# A minibinder for a Kandleria flavodoxin domain

The binder covers a surface of a flavodoxin domain-containing protein from Kandleria that consists of an exposed β-strand, the helices beside it and the connecting loops. This surface presents backbone groups, nonpolar side chains and several charges.

Target sequence: MNIAVVNLGKSHQIKTLADDMARQARTYMREAADFSSTEHADLLLVGFDTRFFNKKREREVFSFLSRLNREHINNVALFSVYSHSNKMMKHVVSYCQKQDLPLLRDLYSVQVSFSKELPPSVLQGGRVYVDDMVNIVNNYY

Starting binder sequence: MNAEELRDLILKALRENPDISVALPVEFNGEDVAVMVRPDEPWRVMIVASGRVRRFRVEGDRLIDENGRELQ

Computed backbone of the complex, before any changes:
Amino acid sequence: MNIAVVNLGKSHQIKTLADDMARQARTYMREAADFSSTEHADLLLVGFDTRFFNKKREREVFSFLSRLNREHINNVALFSVYSHSNKMMKHVVSYCQKQDLPLLRDLYSVQVSFSKELPPSVLQGGRVYVDDMVNIVNNYY
Amino acid sequence: MNAEELRDLILKALRENPDISVALPVEFNGEDVAVMVRPDEPWRVMIVASGRVRRFRVEGDRLIDENGRELQ
């Protein structure tokens, strides 16, 4: 199974989460520029930070997602951090559905405080999420 | 928080997020846990602590684990 983890977020929290998820999936965290639109993935995990409402960050996420193609990407899984509102994740999910991307229903959207460190339980939840998504993809094939 | 308070928080999170998964870091019985709610059956609820995962299905206002036991 080919697994890729792309992190679109800039904060320490989303970078830590994405890096830990990538290690769980036995791969490495990548930035958007390091992921080719023709690259094959059975599971593509896409991470972003939805804290602070920001049209520019939303456009960056949509720009990346617009490059994805069902011919190369079999399943997309989303993960994010938010603080006040989960509205941006809902907008991203709606965009994925509108673009007919192969989005898995289960997401990992974490409510975090403005602290610098994610709690250990959040990292553990991320590892559980990765394993669950891998299991779904394996059972679908 | 205690089990009754956690159950109420989980039920509220399920009502507020019927179509999307969320994870909430909370303290439960003195321990840091991640509470995960999600739309997909049967295991719509997970409580994740260091070294263990508990999965629950929802029956009305009751959270029932894989062994048929209520959240305590």
């Amino acid at each position: 199974m080919n697994i890729a983890v792309v992190n679109l977020g800039k904060s320490h929290q989303i970078k830590t989460l994405a890096d830990d998820m990538a290690r769980q999936a036995r791969t490495y965290m990548r930035e958007a520029a390091d992921f080719s639109s023709t690259e094959h993935a059975d599971l593509l995990l896409v991470g972003f930070d939805t804290r602070f409402f920001n049209k520019k960050r939303e456009r960056e996420v949509f720009s990346f997602l617009s490059r994805l193609n069902r011919e190369h990407i079999n399943n997309v899984a989303l993960f994010s951090v938010y603080s006040h509102s989960n509205k941006m994740m809902k907008h991203v999910v709606s965009y994925c559905q509108k673009q007919d991307l192969p989005l898995l229903r289960d997401l990992y959207s974490v409510q975090v405080s403005f602290s610098k460190e994610l709690p250990p339980s959040v990292l553990q939840g991320g590892r559980v999420y990765v394993d669950d998504m891998v299991n779904i993809v394996n059972n679908y094939y | 928080m205690n089990a009754e308070e956690l159950r109420d928080l989980i039920l509220k999170a399920l009502r507020e997020n019927p179509d999307i998964s969320v994870a909430l870091p909370v303290e439960f019985n003195g321990e840091d846990v991640a509470v995960m709610v999600r739309p997909d059956e049967p295991w719509r609820v997970m409580i994740v602590a260091s070294g263990r995962v508990r999965r629950f299905r929802v029956e009305g206002d009751r959270l029932i684990d894989e062994n048929g036991r209520e959240l305590q």

The first strand of the 72-residue binder pairs with target S109 and Q111, while its other strands lie against the target helix running from S121 to D132. Throughout, residues numbered above 72 belong to the target, and the rest to the binder.

Each step alters the parent sequence, meaning the best design so far, and is compared with it. All structures and all effects on binding are computed estimates, not measurements.

## Step 1: I20E/S21E/R38G

Binder I20 rests against target M89, K90 and L107, S21 also touches L107, and R38 forms salt bridges with D106 and D132. Following I20E/S21E/R38G, predicted binding is greatly reduced, and the parent stays.

The variant cannot be placed reliably on the target. Carboxylates beside nonpolar side chains and the loss of the salt bridges could each be costly, but their effects cannot be separated.

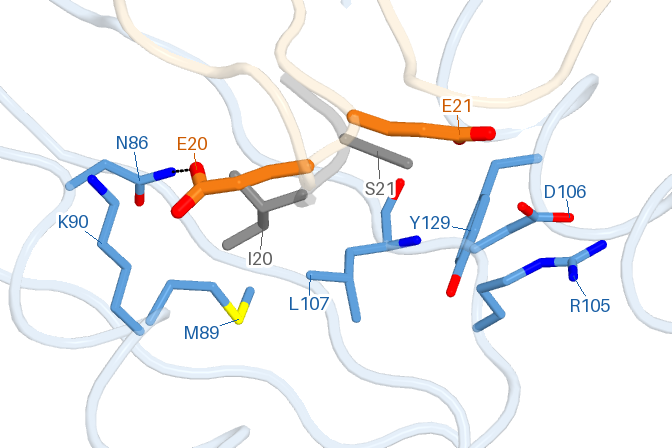
I20E and S21E near target M89, K90 and L107, with old side chains gray, new ones orange and target residues blue. Each close-up shows one of several predicted models, with close polar atoms joined by dashes; the description keeps to bonds found in a majority of the models.

## Step 2: S50G

S50 lies in a binder loop and has no stable contact with the target. Adding S50G should make binding tighter, so the variant becomes the parent sequence.

The G50 backbone forms a hydrogen bond to target Q124. Glycine allows backbone angles that other residues resist, which may let the loop turn toward the helix.

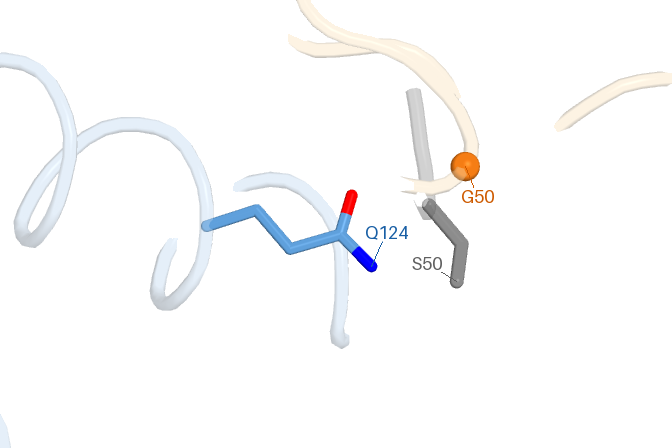
S50G beside target Q124.

## Step 3: E27M/D40E/G50S

E27, in the binder's first strand, has no lasting target contact. In the loops, D40 lies against target R105 in a salt bridge, and G50 bonds to Q124. With E27M/D40E/G50S, predicted affinity moves upward, and all three changes are carried forward.

M27 makes no stable contact, E40 only grazes R105, and the restored S50 gives up the Q124 bond. Binder I20 also loses target M89. These contacts do not explain the gain, and no single change can be credited.

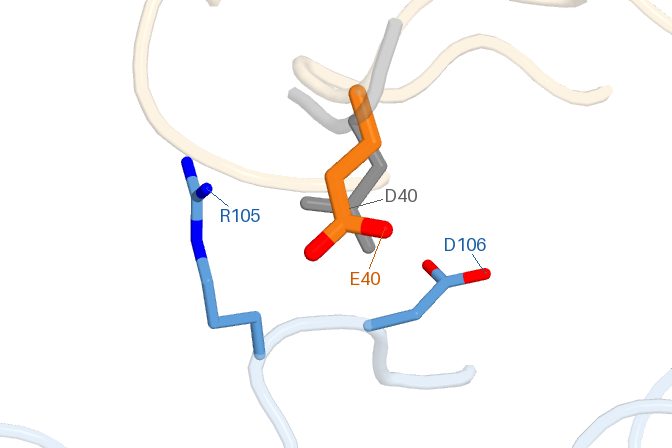
D40E near target R105 and D106.

## Step 4: S50M

Binder S50, again without a regular partner on the target, becomes methionine. Following S50M, modelled binding is essentially unaltered, and serine is retained.

M50 reaches target P120 and Q124, and I20 regains M89. The added contact may only repay the cost of ordering a flexible side chain.

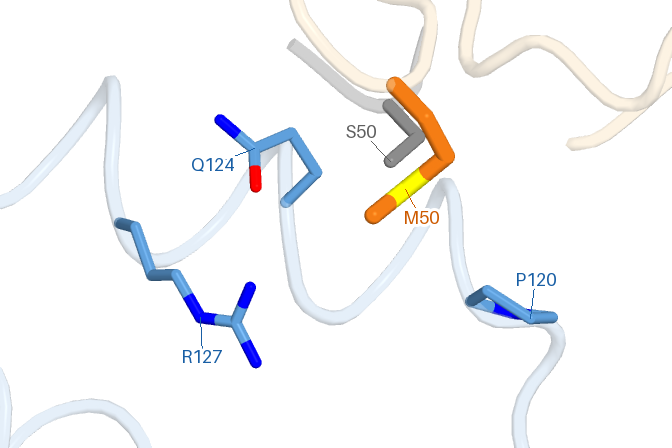
S50M near target P120, Q124 and R127.

## Step 5: A23G

In the binder's first strand, A23 fits against target Y108 and V110 while its backbone pairs with S109 and Q111. Introducing A23G should make binding much weaker, so alanine stays.

G23 keeps the backbone hydrogen bonds but loses the packing, and neighboring L24 leaves Q111. The methyl group probably fills a small space at the interface, and glycine may also loosen the strand.

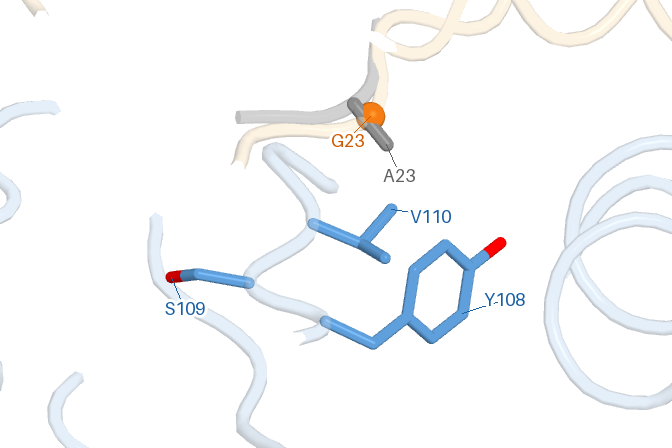
A23G against target Y108, S109 and V110.

## Step 6: A23F

The same alanine, beside target Y108 and V110, now becomes phenylalanine. Computed affinity moves sharply downward, and the change is discarded.

No dependable bound structure emerges. A plausible reason is that paired strands leave too little room for an aromatic ring.

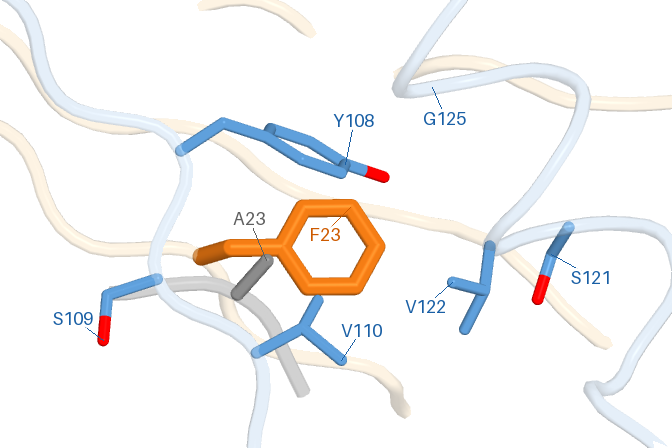
A23F among target Y108, V110, V122 and G125.

## Step 7: V33N

V33, in the binder's second strand, bonds to target S121 through its backbone. Following V33N, predicted binding is strongly reduced, and valine remains.

The backbone bond survives, but contacts shift elsewhere: L24 loses target Q111 and P25 loses P119, although G51 gains a bond to Q124. Valine favors β-structure and may support the binder's own fold in a way that polar asparagine cannot.

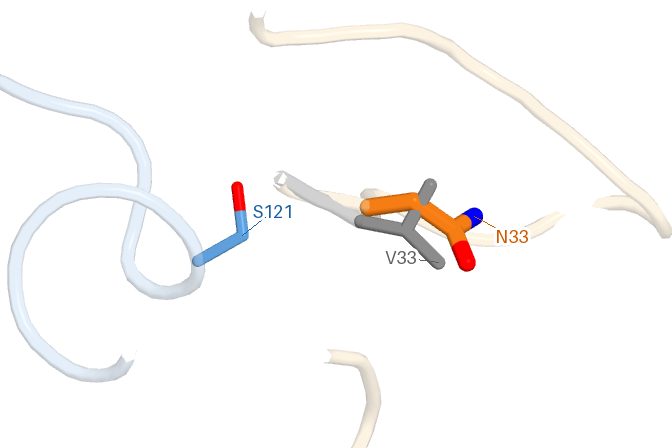
V33N beside target S121.

## Step 8: A49T

A49, in the binder's third strand, only brushes target Q124. Adding A49T should weaken binding considerably, so the parent is kept.

T49 contacts Q124 just as lightly, but adjacent V48 loses target G125 and V128, and D32 no longer packs against S121. The larger, branched side chain may disturb how the sheet sits on the helix.

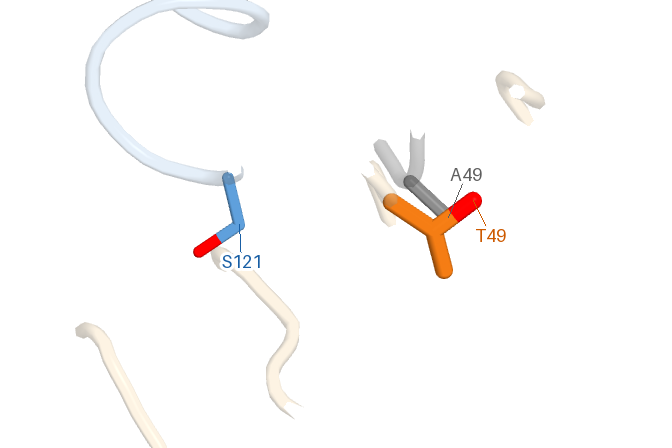
A49T shown with target S121.

## Step 9: V33F

Binder V33, with its backbone bond to target S121, is replaced by phenylalanine. The predicted effect on binding is steeply downward, and valine again stays.

The bond persists, while P25 loses target P119 and V48 loses V128. Since both asparagine and phenylalanine fare poorly, the position seems to need valine's compact shape as well as its nonpolar character.

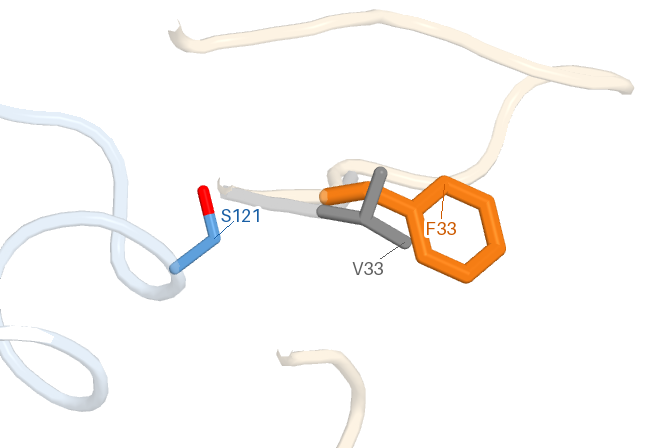
V33F beside target S121.

## Step 10: A34V/M36F/E40R

In the binder's second strand, A34 touches target S121 and M36 lies against Y108 and G125; loop residue E40 grazes R105. Following A34V/M36F/E40R, computed binding is greatly reduced, and none of the changes is kept.

V34 adds contact with target V122, and R40 reaches I136 and forms a salt bridge with D106. However, F36 loses G125, P25 loses P119, and D32 loses its packing on S121. Extra bulk may lift the sheet from the helix, though no change is isolated here.

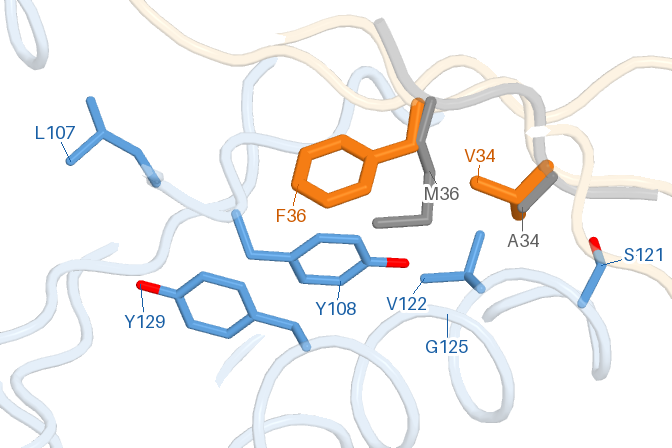
A34V and M36F near target Y108, S121, V122 and G125.

## Step 11: E40S

Binder E40, in marginal contact with target R105, becomes serine. Adding E40S should make binding tighter, and this variant becomes the parent sequence.

S40 hydrogen-bonds to target D106 through both backbone and side chain, while S21 trades its bond to D106 for one to the L107 backbone. A small hydroxyl donor probably suits this aspartate better than a glutamate of like charge does.

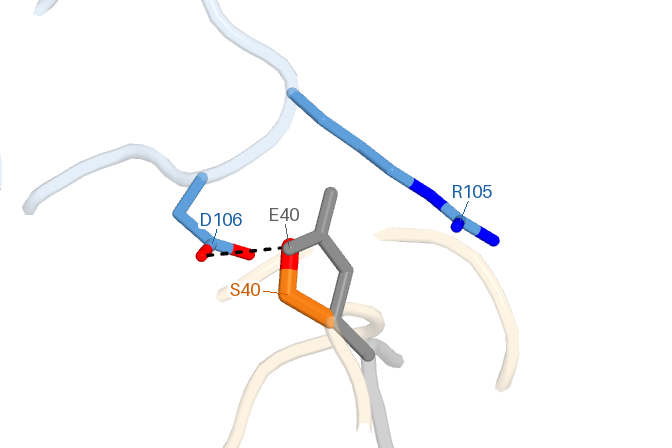
E40S near target R105 and D106.

## Step 12: D32F

D32, in the binder's second strand, sits against target S121 and hydrogen-bonds to its backbone and side chain. With D32F, expected affinity falls steeply, so aspartate is retained.

F32 scarcely reaches S121, and P25 loses P119. A carboxylate is well suited to the free backbone NH groups near the start of a helix, and a phenyl ring presumably cannot fill that role.

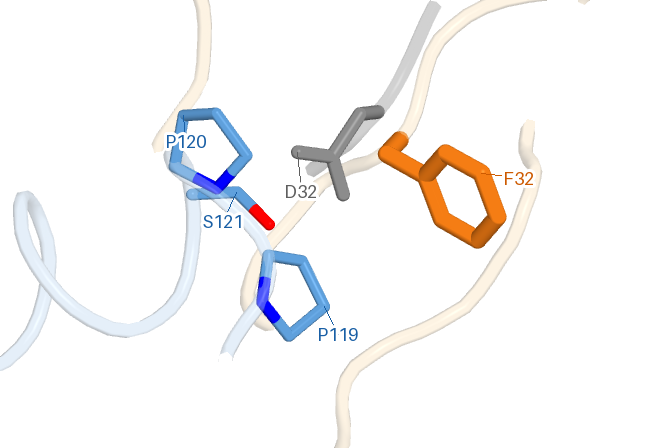
D32F near target P119, P120 and S121.

## Step 13: A23V

Binder A23, still against target Y108 and V110, becomes valine. Following A23V, predicted binding is about the same, and the parent stands.

V23 preserves the strand pairing and packing and adds contact with target S109. Taken with glycine and phenylalanine, this suggests a space that needs a side chain but accepts only a small one.

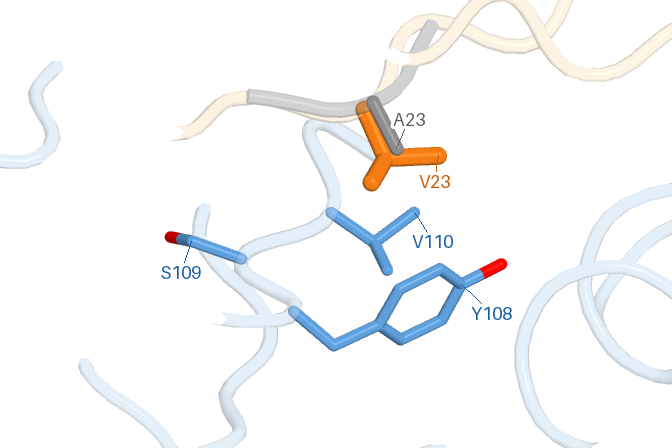
A23V against target Y108, S109 and V110.

## Step 14: M36S

M36 extends from the binder's second strand to target Y108 and G125. Introducing M36S should make little difference to binding, and methionine stays.

S36 has only faint contact with Y108, and V48 loses V128, while the A34 backbone gains a bond to S121. Either the lost packing contributes little or the new bond offsets it.

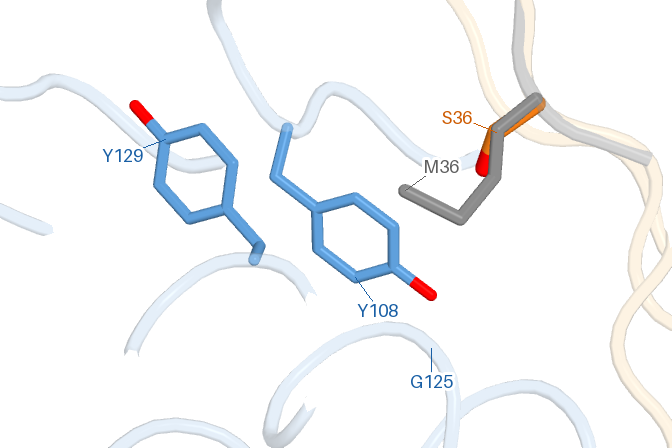
M36S near target Y108, G125 and Y129.

## Step 15: I20W

In the parent, loop residue I20 touches target K90 and L107. With I20W, computed affinity moves in neither direction appreciably, so isoleucine is kept.

W20 retains those contacts and adds target M89 and V93. Binder D19 also gains a salt bridge with R105, and V22 meets Y82. The site evidently has room for a large ring, but the contacts do not explain why no gain follows.

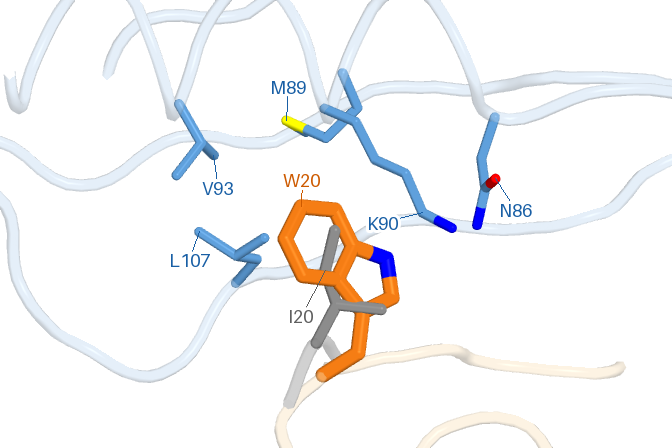
I20W among target M89, K90, V93 and L107.

## Step 16: N17S/A23I/V48L

Binder loop residue N17 brushes target N86, A23 pairs with the target strand beside Y108 and V110, and third-strand V48 rests on Q124, G125 and V128. Following N17S/A23I/V48L, predicted binding is much reduced, and the parent is unchanged.

S17 has no stable contact, and L48 loses G125. I23 still packs but loses its backbone hydrogen bonds, and L24 and P25 lose their packing too. Isoleucine may exceed the available space and pry the strands apart, although the other changes could contribute.

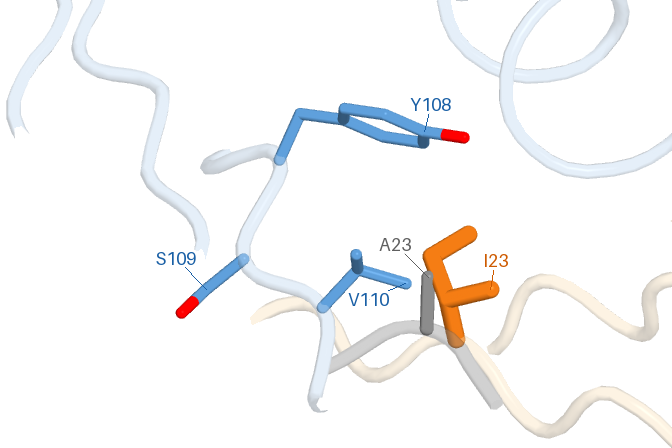
A23I against target Y108, S109 and V110.

## Step 17: R55V

R55, in the binder's fourth strand, forms a salt bridge with target D132. Adding R55V should make binding far weaker, so arginine remains.

V55 has no lasting target contact, and M36 loses G125. Valine has neither the reach nor the charge to engage D132, which is the likely cause.

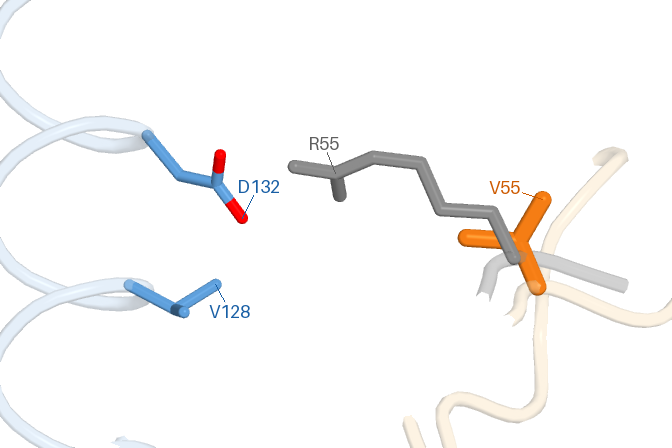
R55V near target V128 and D132.

## Step 18: I20A/L24V/P25I

Binder I20 touches target K90 and L107; in the first strand, L24 meets Q111 and P25 meets P119 and V122. With I20A/L24V/P25I, modelled affinity moves downward, and the changes are dropped.

A20 and V24 make no stable contacts, and I25 keeps only V122. The hydrogen bonds from A23 to Q111 and from D32 to S121 also disappear. Poorer packing may loosen these neighbors, but the loss cannot be assigned to one change.

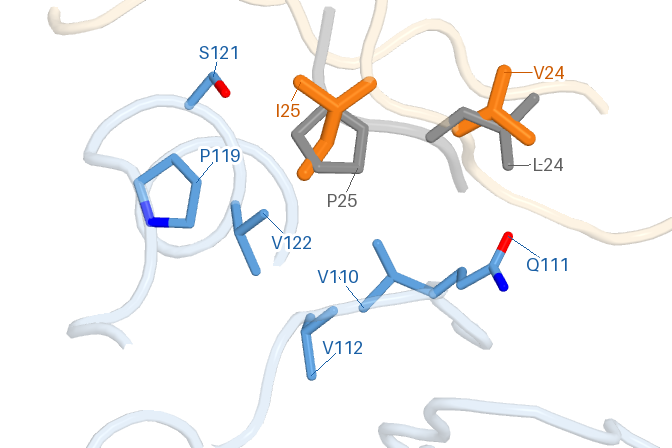
L24V and P25I near target Q111, P119 and V122.

## The resulting design

The best design is the parent established in step 11. It differs from the start by E27M/D40S, position 50 having returned to serine, and is predicted to bind far better, with a confidently modelled interface.

Final sequence: MNAEELRDLILKALRENPDISVALPVMFNGEDVAVMVRPSEPWRVMIVASGRVRRFRVEGDRLIDENGRELQ

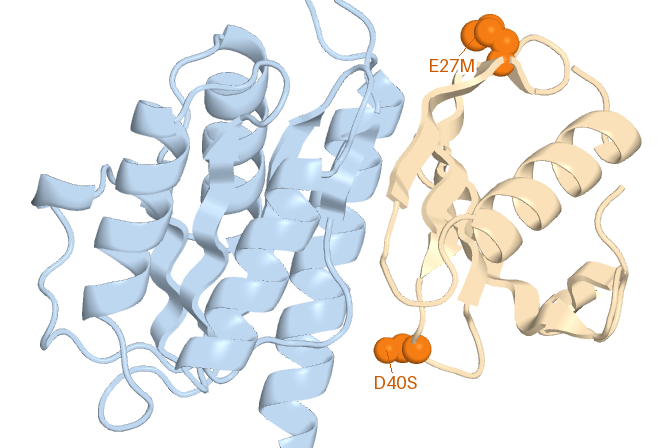
The final complex, with the target pale blue, the binder pale orange and the side chains changed by E27M/D40S as orange spheres.

## What this target wants from a binder

The predictions favor a binder strand paired with target S109 and Q111, with alanine or valine at position 23 against Y108 and V110. Along the target helix, they favor aspartate at 32 to hydrogen-bond with S121 and arginine at 55 to pair with D132. Beside target D106, serine at 40 is preferred to glutamate.

The modelled interface also includes binder L24 on Q111, P25 on P119 and V122, R38 with D132, and M46, V48 and V53 around V128, although none of these is varied alone. Loss of the P25 contact with P119 recurs among variants predicted to bind less well. Positions 20 and 36 are more tolerant, accepting tryptophan and serine respectively.

The predictions disfavor glycine or phenylalanine at 23, and nonpolar replacements at 32 and 55. They also favor keeping V33 and A49, which probably shape the binder's sheet despite little side-chain contact with the target. Overall, they reward a close fit and well-matched polar partners more than added bulk.